The surface this nanobody covered in the models was a mostly helical patch of TrmB, a sugar-specific transcriptional regulator from Halolamina. It presented exposed aromatic rings alongside both acidic and basic side chains. Every structure and binding effect described here was predicted by computation, and none was measured.

Target sequence: MSMAHDPRGPSNIEPEVFEALWRLYRSGETDLLDGGVPTPRLARELGRTRKTVYGVLQRLEAQGVVTQVHGAAPENYRARLSWAPVALLNGGEER

Starting nanobody: QVQLQESGGGLVQAGGSLRLSCAASGNSVSSFPTGWYRQAPGKEREFVAAIFRDGDTIYADSVKGRFTISRDNAKNTVYLQMNSLKPEDTAVYYCASLLGLYWGQGTQVTVSS

Folding the sequences together gives this model.
Amino acid sequence: MSMAHDPRGPSNIEPEVFEALWRLYRSGETDLLDGGVPTPRLARELGRTRKTVYGVLQRLEAQGVVTQVHGAAPENYRARLSWAPVALLNGGEER
Amino acid sequence: QVQLQESGGGLVQAGGSLRLSCAASGNSVSSFPTGWYRQAPGKEREFVAAIFRDGDTIYADSVKGRFTISRDNAKNTVYLQMNSLKPEDTAVYYCASLLGLYWGQGTQVTVSS
């Protein structure tokens, strides 16, 4: 759904998603093999749709503050991309 | 548009203390996550500490127990209290929005042995 259905408005969603990503990443709620936090996990944490959260993450990625990293889903060991805050990465992993 | 201005850097002996200030204008410091980064000569910029919109704080392992981040909403300012300083804390310290849009110009901290 569009931002018109989010009672918190567009200016609040970017810090909301970023802060949730940071907290989940630091707590170790990440994919295997040095993975990050998958979009569905963030969506569940925030009570928002996957589409909305993914769109916010793409905007934050364009600003250089989050990035996608490779990892493996813990539930089925399949490879997937997930999100990490750039400030918490050491060295140049994938963008 | 948000502007961030650091102050409070300087020369200090090992074991000493400094307090850095980050004065914000153009928006409230309580409306975005704010943090401190540092960059030593020849090294990559590294995260130091952050304070989230709700006041929750996060620290890099290398500074836990020695540095304290805080926020004064009435002064629209974020502080970094740095205690028990070591020569390896020598760096330019930057205040920044963790969302990446706003950075200060940096303040030099030099810790002599």
């Amino acid at each position: 759904m569009s931002m018109a259905h989010d009672p918190r408005g567009p200016s609040n969603i970017e810090p909301e998603v970023f802060e949730a990503l940071w907290r989940l990443y630091r707590s170790g709620e990440t994919d295997l093999l040095d993975g990050g936090v998958p979009t569905p996990r963030l969506a569940r944490e925030l009570g928002r749709t996957r589409k909305t959260v993914y769109g916010v993450l793409q905007r934050l990625e364009a600003q250089g503050v989050v990035t996608q990293v490779h990892g493996a889903a813990p539930e089925n060991y399949r490879a997937r991309l997930s999100w990490a805050p750039v400030a918490l990465l050491n060295g140049g992993e994938e963008r | 548009q948000v502007q961030l201005q650091e102050s409070g850097g300087g020369l200090v002996q090992a074991g000493g203390s400094l307090r850095l200030s980050c004065a914000a204008s153009g928006n409230s410091v309580s409306s975005f996550p704010t943090g401190w980064y540092r960059q030593a000569p020849g090294k990559e910029r590294e995260f130091v500490a952050a304070i989230f919109r709700d006041g929750d704080t996060i620290y890099a392992d290398s500074v836990k127990g020695r540095f304290t981040i805080s926020r004064d909403n009435a002064k629209n300012t974020v502080y970094l209290q740095m205690n028990s300083l070591k020569p390896e804390d020598t760096a330019v310290y930057y205040c920044a929005s963790l969302l990446g849009l706003y950075w200060g110009q940096g303040t030099q901290v030099t810790v002599s042995s």

Numbering runs sequentially along each chain and follows no antibody scheme. At the outset, the binder's CDR2 faced the target's E19, W22 and R23, while CDR3 lay against P15, F18, W22 and Q63. Each variant was built on the best design so far, the incumbent, and its mutations were kept only if it outranked that design.

The predicted effect of D54N on binding was strongly detrimental. The binder's D54, in CDR2, had formed a salt bridge with the target's R23, and the variant could not be placed reliably on the target. Asparagine keeps the size of aspartate but drops the charge, so the charge was probably what mattered.

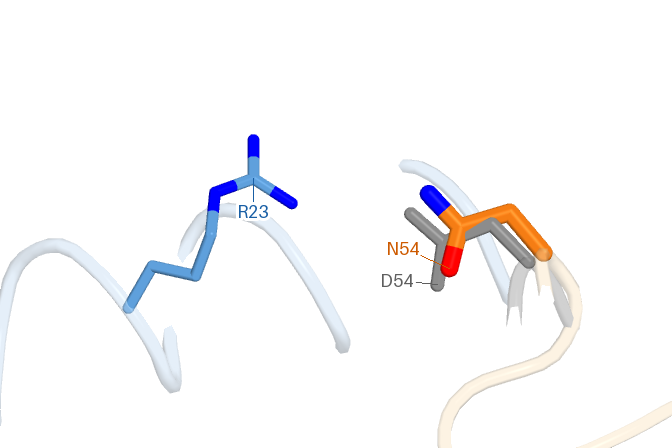
D54N beside the target's R23, with the old side chain in gray, the new one in orange and target residues in blue. Throughout, dashed lines are the polar contacts of just the one model drawn; a bond that most other predictions lack is treated as absent in the text.

Were the binder to take on F52S, the expected result would be a large loss of binding. The CDR2 phenylalanine had rested against the target's E19, W22 and R23, and with serine no trustworthy complex emerged. Such a small side chain would presumably leave that surface uncovered.

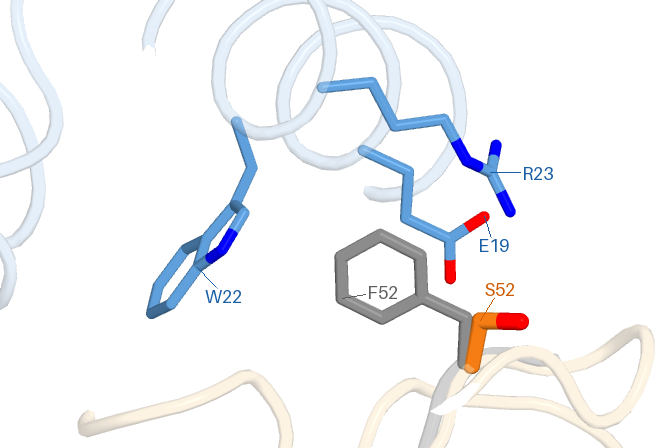
F52S laid onto the earlier design's pose, with the target's E19, W22 and R23.

As far as predicted binding went, R53W with Y59W was very detrimental. In CDR2, R53 had touched the target's P15 and held E19 through a salt bridge and a backbone hydrogen bond, whereas Y59 only grazed R26. The variant's placement was uncertain. Losing the salt bridge seemed the likelier cause, though the mutations were not separated.

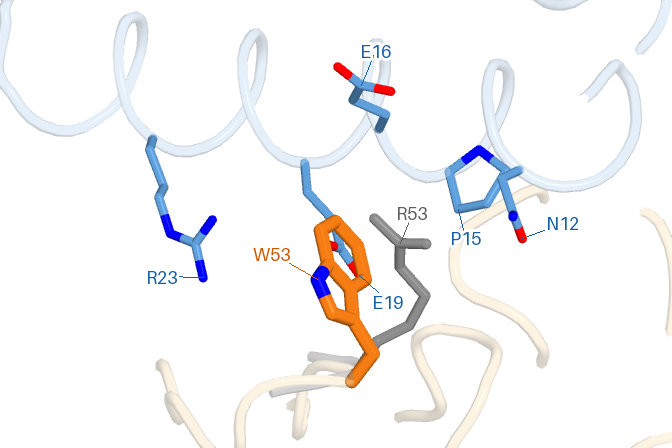
R53W laid onto the earlier design's pose, with the target's N12, P15, E16, E19 and R23.

In this model, P33V with L98F appeared to leave the binder far worse at binding. P33 in CDR1 had met the target's F18 and E19, and L98 in CDR3 had met F18 and W22. No dependable arrangement was found. Either a changed loop backbone or crowding by the new ring could have been responsible.

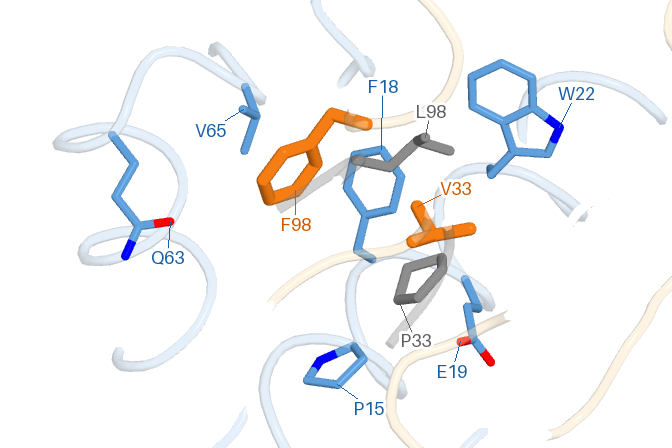
L98F and P33V, with the target's P15, F18, E19, W22, Q63 and V65.

The computed effect of L98N was highly unfavorable. The leucine had bridged the target's F18 and W22, and the asparagine variant found no convincing way to sit. An amide between those rings would shed water with little to hydrogen bond to in return, a plausible penalty.

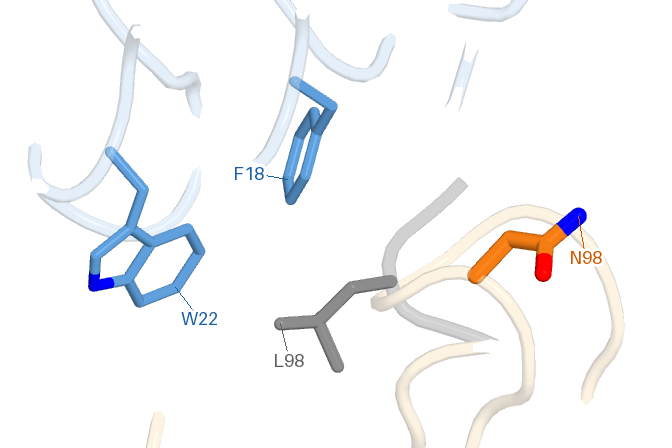
L98N laid onto the earlier design's pose, with the target's F18 and W22.

Were the binder to adopt P33D, predicted binding would fall sharply. The proline's contacts with the target's F18 and E19 gave way to an unresolved binding mode. Aspartate would bring a negative charge next to both a hydrophobic ring and another carboxylate, which probably suited neither.

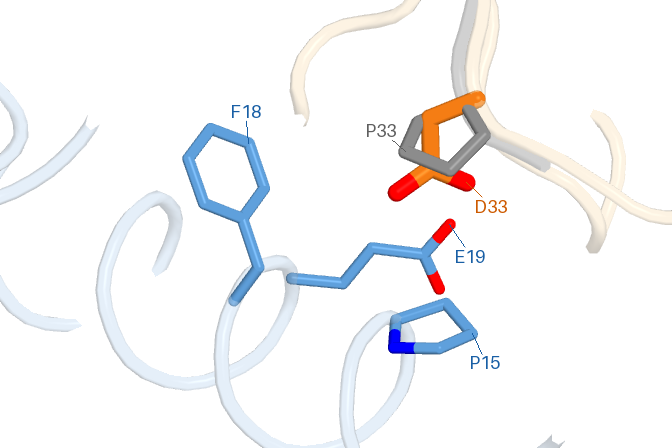
P33D laid onto the earlier design's pose, with the target's P15, F18 and E19.

For modelled binding, I58E was beneficial. The CDR2 isoleucine had leaned on the target's W22. Glutamate kept that contact and added a salt bridge to R26, so the gain likely came from reaching the arginine without giving up the tryptophan. This variant became the incumbent.

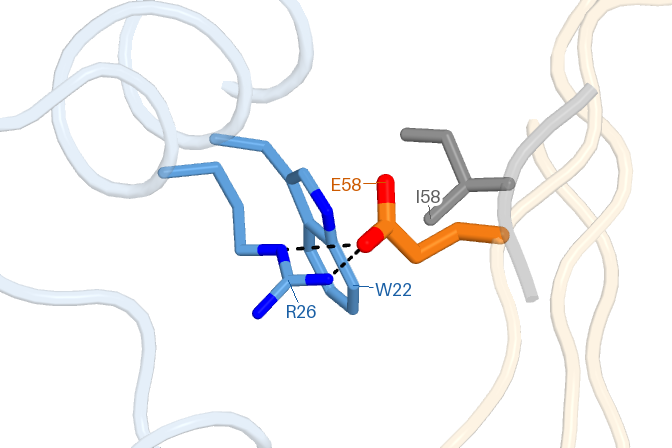
I58E with the target's W22 and R26.

In the model, L101Q appeared to make the nanobody better at binding. The CDR3 leucine had touched the target's Q63, but glutamine made no lasting contact, and a contact between the binder's Y37 and the target's A87 also disappeared. These losses did not explain the improvement. L101Q joined I58E in the incumbent.

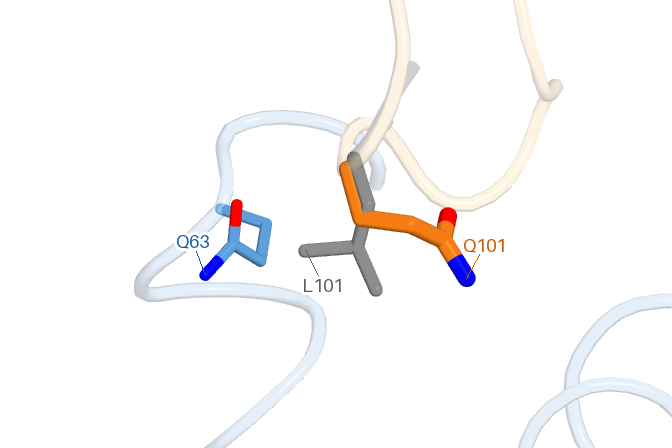
L101Q with the target's Q63.

The predicted effect of F52L with D54E was detrimental. L52 kept the target's E19 and W22 but lost R23, and E54 merely brushed the arginine with which D54 had formed a salt bridge. The binder shifted, bringing its P33 to the target's F18 and its A50 to W22, while its T57 made a backbone hydrogen bond to R26. Those gains apparently did not offset the looser hold on R23, to which either mutation could have contributed.

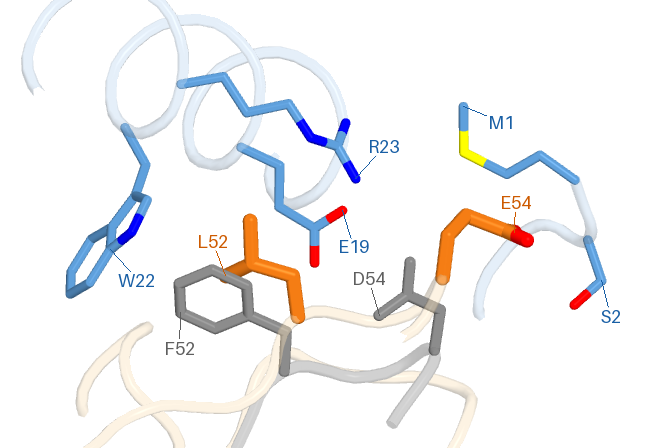
F52L and D54E, with the target's M1, S2, E19, W22 and R23.

Were the binder to carry L98T, a large loss of binding would be expected. Threonine still met the target's F18 but no longer reached W22. The binder's E58 also lost W22 and its L99 lost P15, although F32 and Y37 picked up the target's P15 and A87, respectively. The shorter side chain seemed to unsettle the packing around it.

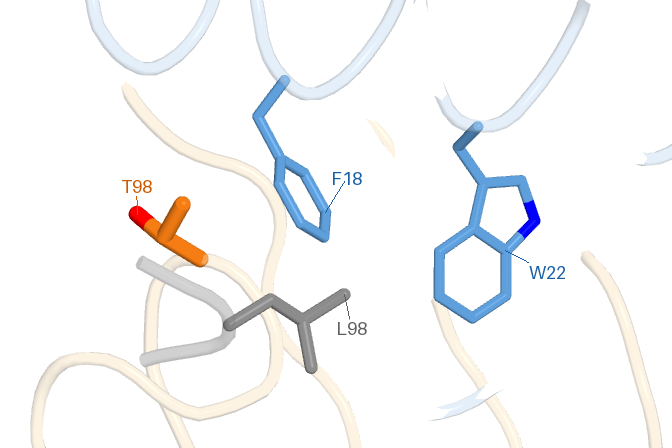
L98T with the target's F18 and W22.

As far as computed binding was concerned, L98I was strongly detrimental. Isoleucine likewise kept the target's F18 and lost W22, and a new contact from the binder's P33 to F18 did not compensate. Since isoleucine matches leucine in size and hydrophobicity, the result pointed to shape: branching next to the backbone apparently kept it from spanning both rings.

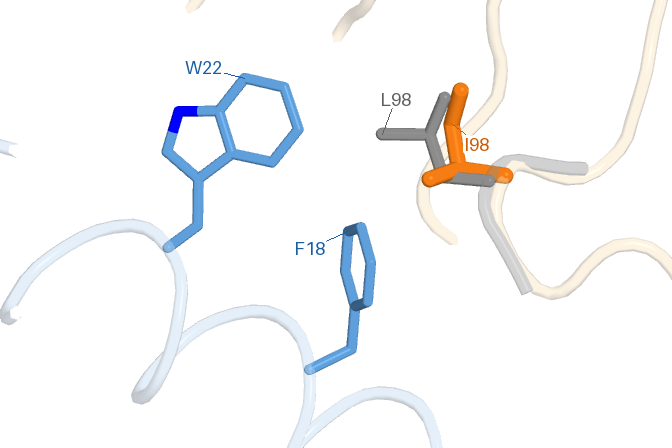
L98I with the target's F18 and W22.

In this model, L99N appeared to leave the binder much worse at binding. In the incumbent, this CDR3 leucine nestled among the target's E14, P15, F18 and L60. Asparagine retained only P15 and F18, while the binder's P33 gained P15. A polar amide was probably a poor filling for this largely nonpolar hollow.

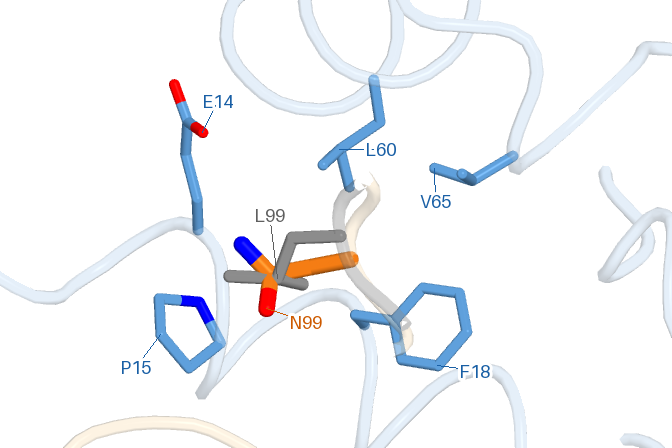
L99N with the target's E14, P15, F18, L60 and V65.

The modelled effect of L99I on binding was unfavorable. Isoleucine preserved the contacts with the target's E14, P15, F18 and L60, and the binder's G100 and Q101 even gained hydrogen bonds to Q63. The contacts therefore did not account for the decline, although its being milder than with asparagine fitted a preference for hydrophobic side chains.

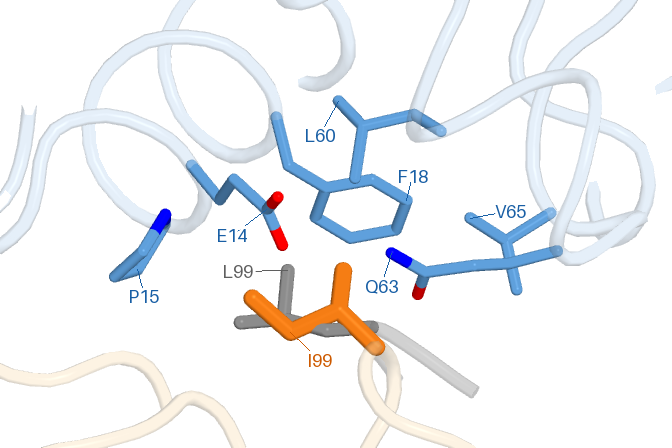
L99I with the target's E14, P15, F18, L60, Q63 and V65.

Were the binder to take on E58F with Y59H, the predicted result would be a large improvement in binding. Phenylalanine gave up the salt bridge but lay against both W22 and R26 of the target, while H59 lost the tyrosine's faint contact with R26. The binder's A50 also met W22, and its G100 made a backbone hydrogen bond to Q63. An aromatic ring suits both an indole and the flat, charged end of arginine, making F58 a plausible source of the gain, though it was never tried without H59. Both mutations passed into the incumbent, alongside L101Q.

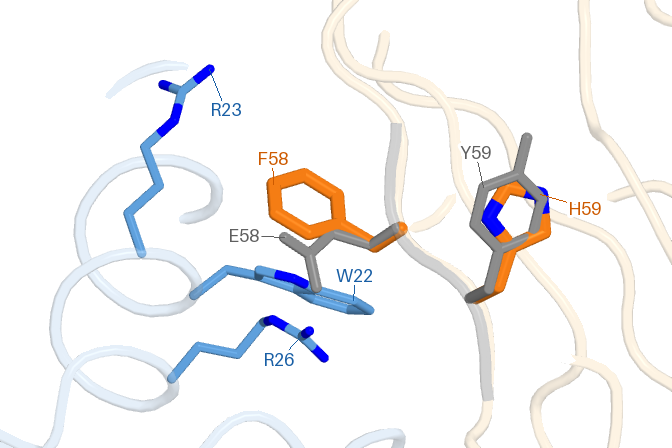
E58F and Y59H, with the target's W22, R23 and R26.

For predicted binding, R53H was very detrimental. Histidine still touched and hydrogen bonded to the target's E19, but the salt bridge and the P15 contact were gone. The binder's P33 picked up P15, and its G100 lost the bond to Q63. A shorter, mostly neutral side chain seemed unable to stand in for arginine.

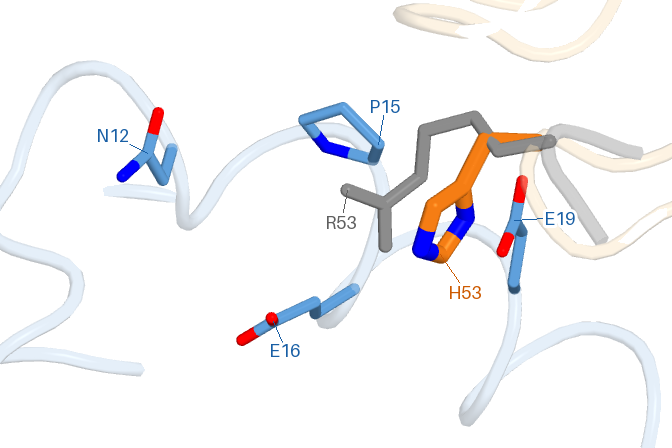
R53H with the target's N12, P15, E16 and E19.

In the model, S31M with F52K appeared to make the nanobody far worse at binding. S31 in CDR1 had made no persistent contact, whereas F52 covered the target's E19, W22 and R23. The variant could not be docked with any certainty. Replacing that ring with a positive charge beside R23 was the more obvious suspect, but the methionine could not be excluded.

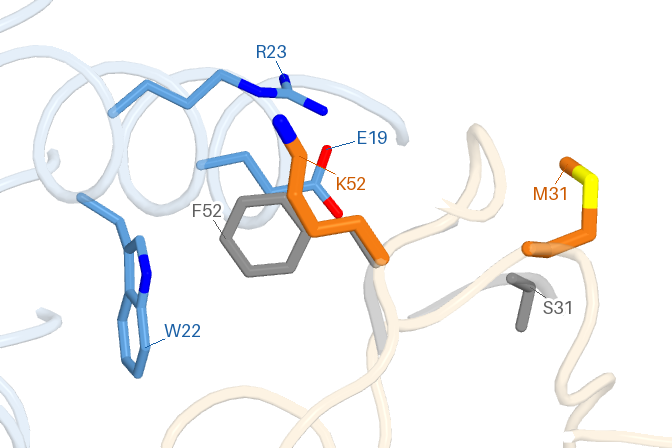
F52K and S31M laid onto the earlier design's pose, with the target's E19, W22 and R23.

The computed effect of L98Y was severely detrimental. Tyrosine kept the target's F18 and reached P15 and L60, but left W22. The binder's P33, Y37 and Q101 gained the target's F18, A87 and Q63, respectively, while G100 lost its hydrogen bond. As with threonine and isoleucine, contacts gained elsewhere apparently could not replace the bridge between F18 and W22.

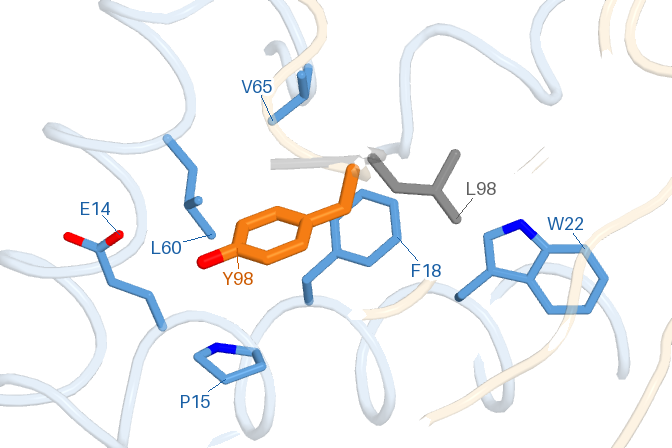
L98Y with the target's E14, P15, F18, W22, L60 and V65.

Were the binder to acquire R53S, the expected result would be much weaker binding. Serine kept hydrogen bonds to the target's E19 but lost the salt bridge and the packing against P15 and E19. The binder's P33 again gained P15, while A50 lost the target's W22 and G100 lost Q63. Together with the histidine variant, this suggested that hydrogen bonding was insufficient without arginine's charge and reach.

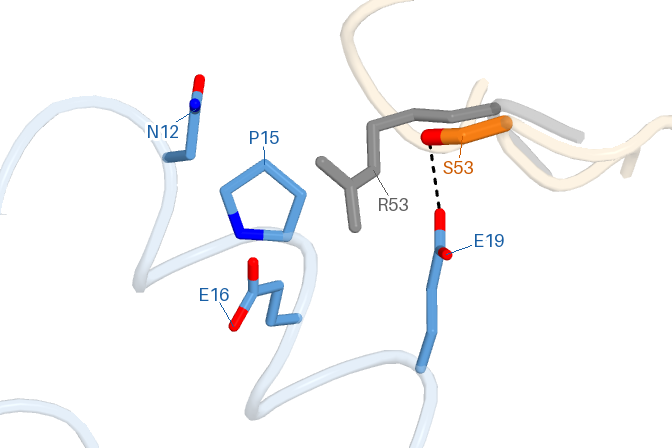
R53S with the target's N12, P15, E16 and E19.

As far as modelled binding went, A50I with F52Y was highly detrimental. Both CDR2 residues had touched the target's W22, with F52 also meeting E19 and R23, and the variant yielded no credible complex. Both mutations added bulk near the tryptophan, so crowding was a reasonable explanation, though neither could be singled out.

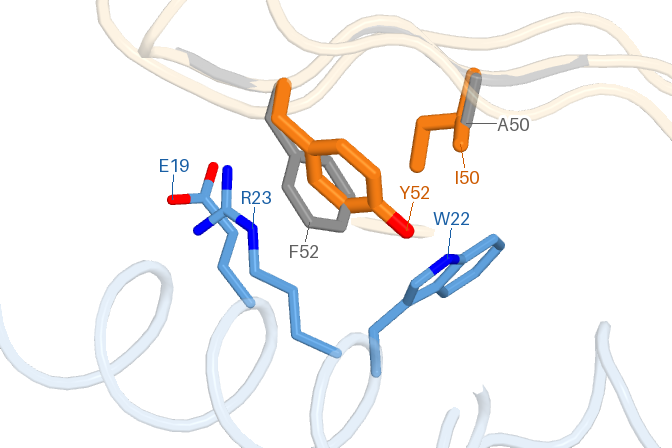
F52Y and A50I laid onto the earlier design's pose, with the target's E19, W22 and R23.

The best design overall carried I58F, Y59H and L101Q. It was predicted to bind far better than the starting nanobody, and its interface was modelled with confidence.

Final nanobody: QVQLQESGGGLVQAGGSLRLSCAASGNSVSSFPTGWYRQAPGKEREFVAAIFRDGDTFHADSVKGRFTISRDNAKNTVYLQMNSLKPEDTAVYYCASLLGQYWGQGTQVTVSS

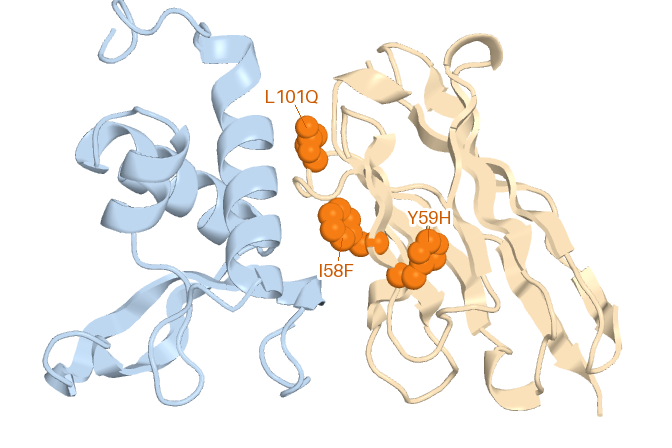
The final complex, with the target in pale blue, the binder in pale orange and side chains that differ from the start as orange spheres.

The predictions favored a binder that closely covered the target's F18 and W22 and paired with the charges beside them. Leucine was preferred at binder position 98, where it spanned both rings, and at 99, where it filled the hollow formed by the target's E14, P15, F18 and L60. The binder's F47, A50, F52 and F58 surrounded W22. Position 58 did better with side chains that also reached the target's R26, and best with phenylalanine accompanied by H59. Position 101 did better as glutamine, with no steady contact at all.

For the charges, the models favored arginine at binder position 53 against the target's E19 and aspartate at 54 against R23. The binder's D56 also paired with R23, but was never varied. Nor was its K64, which sat near the like charge of the target's R26.

The predictions argued against removing the charge at binder position 53 or 54, placing an acid at 33 beside the target's E19, and using polar or beta-branched side chains at 98 or 99. They also disfavored a larger ring at 98, and every variant that replaced F52 fared worse. Added contacts around the edge did not rescue designs that had loosened their hold on this central patch.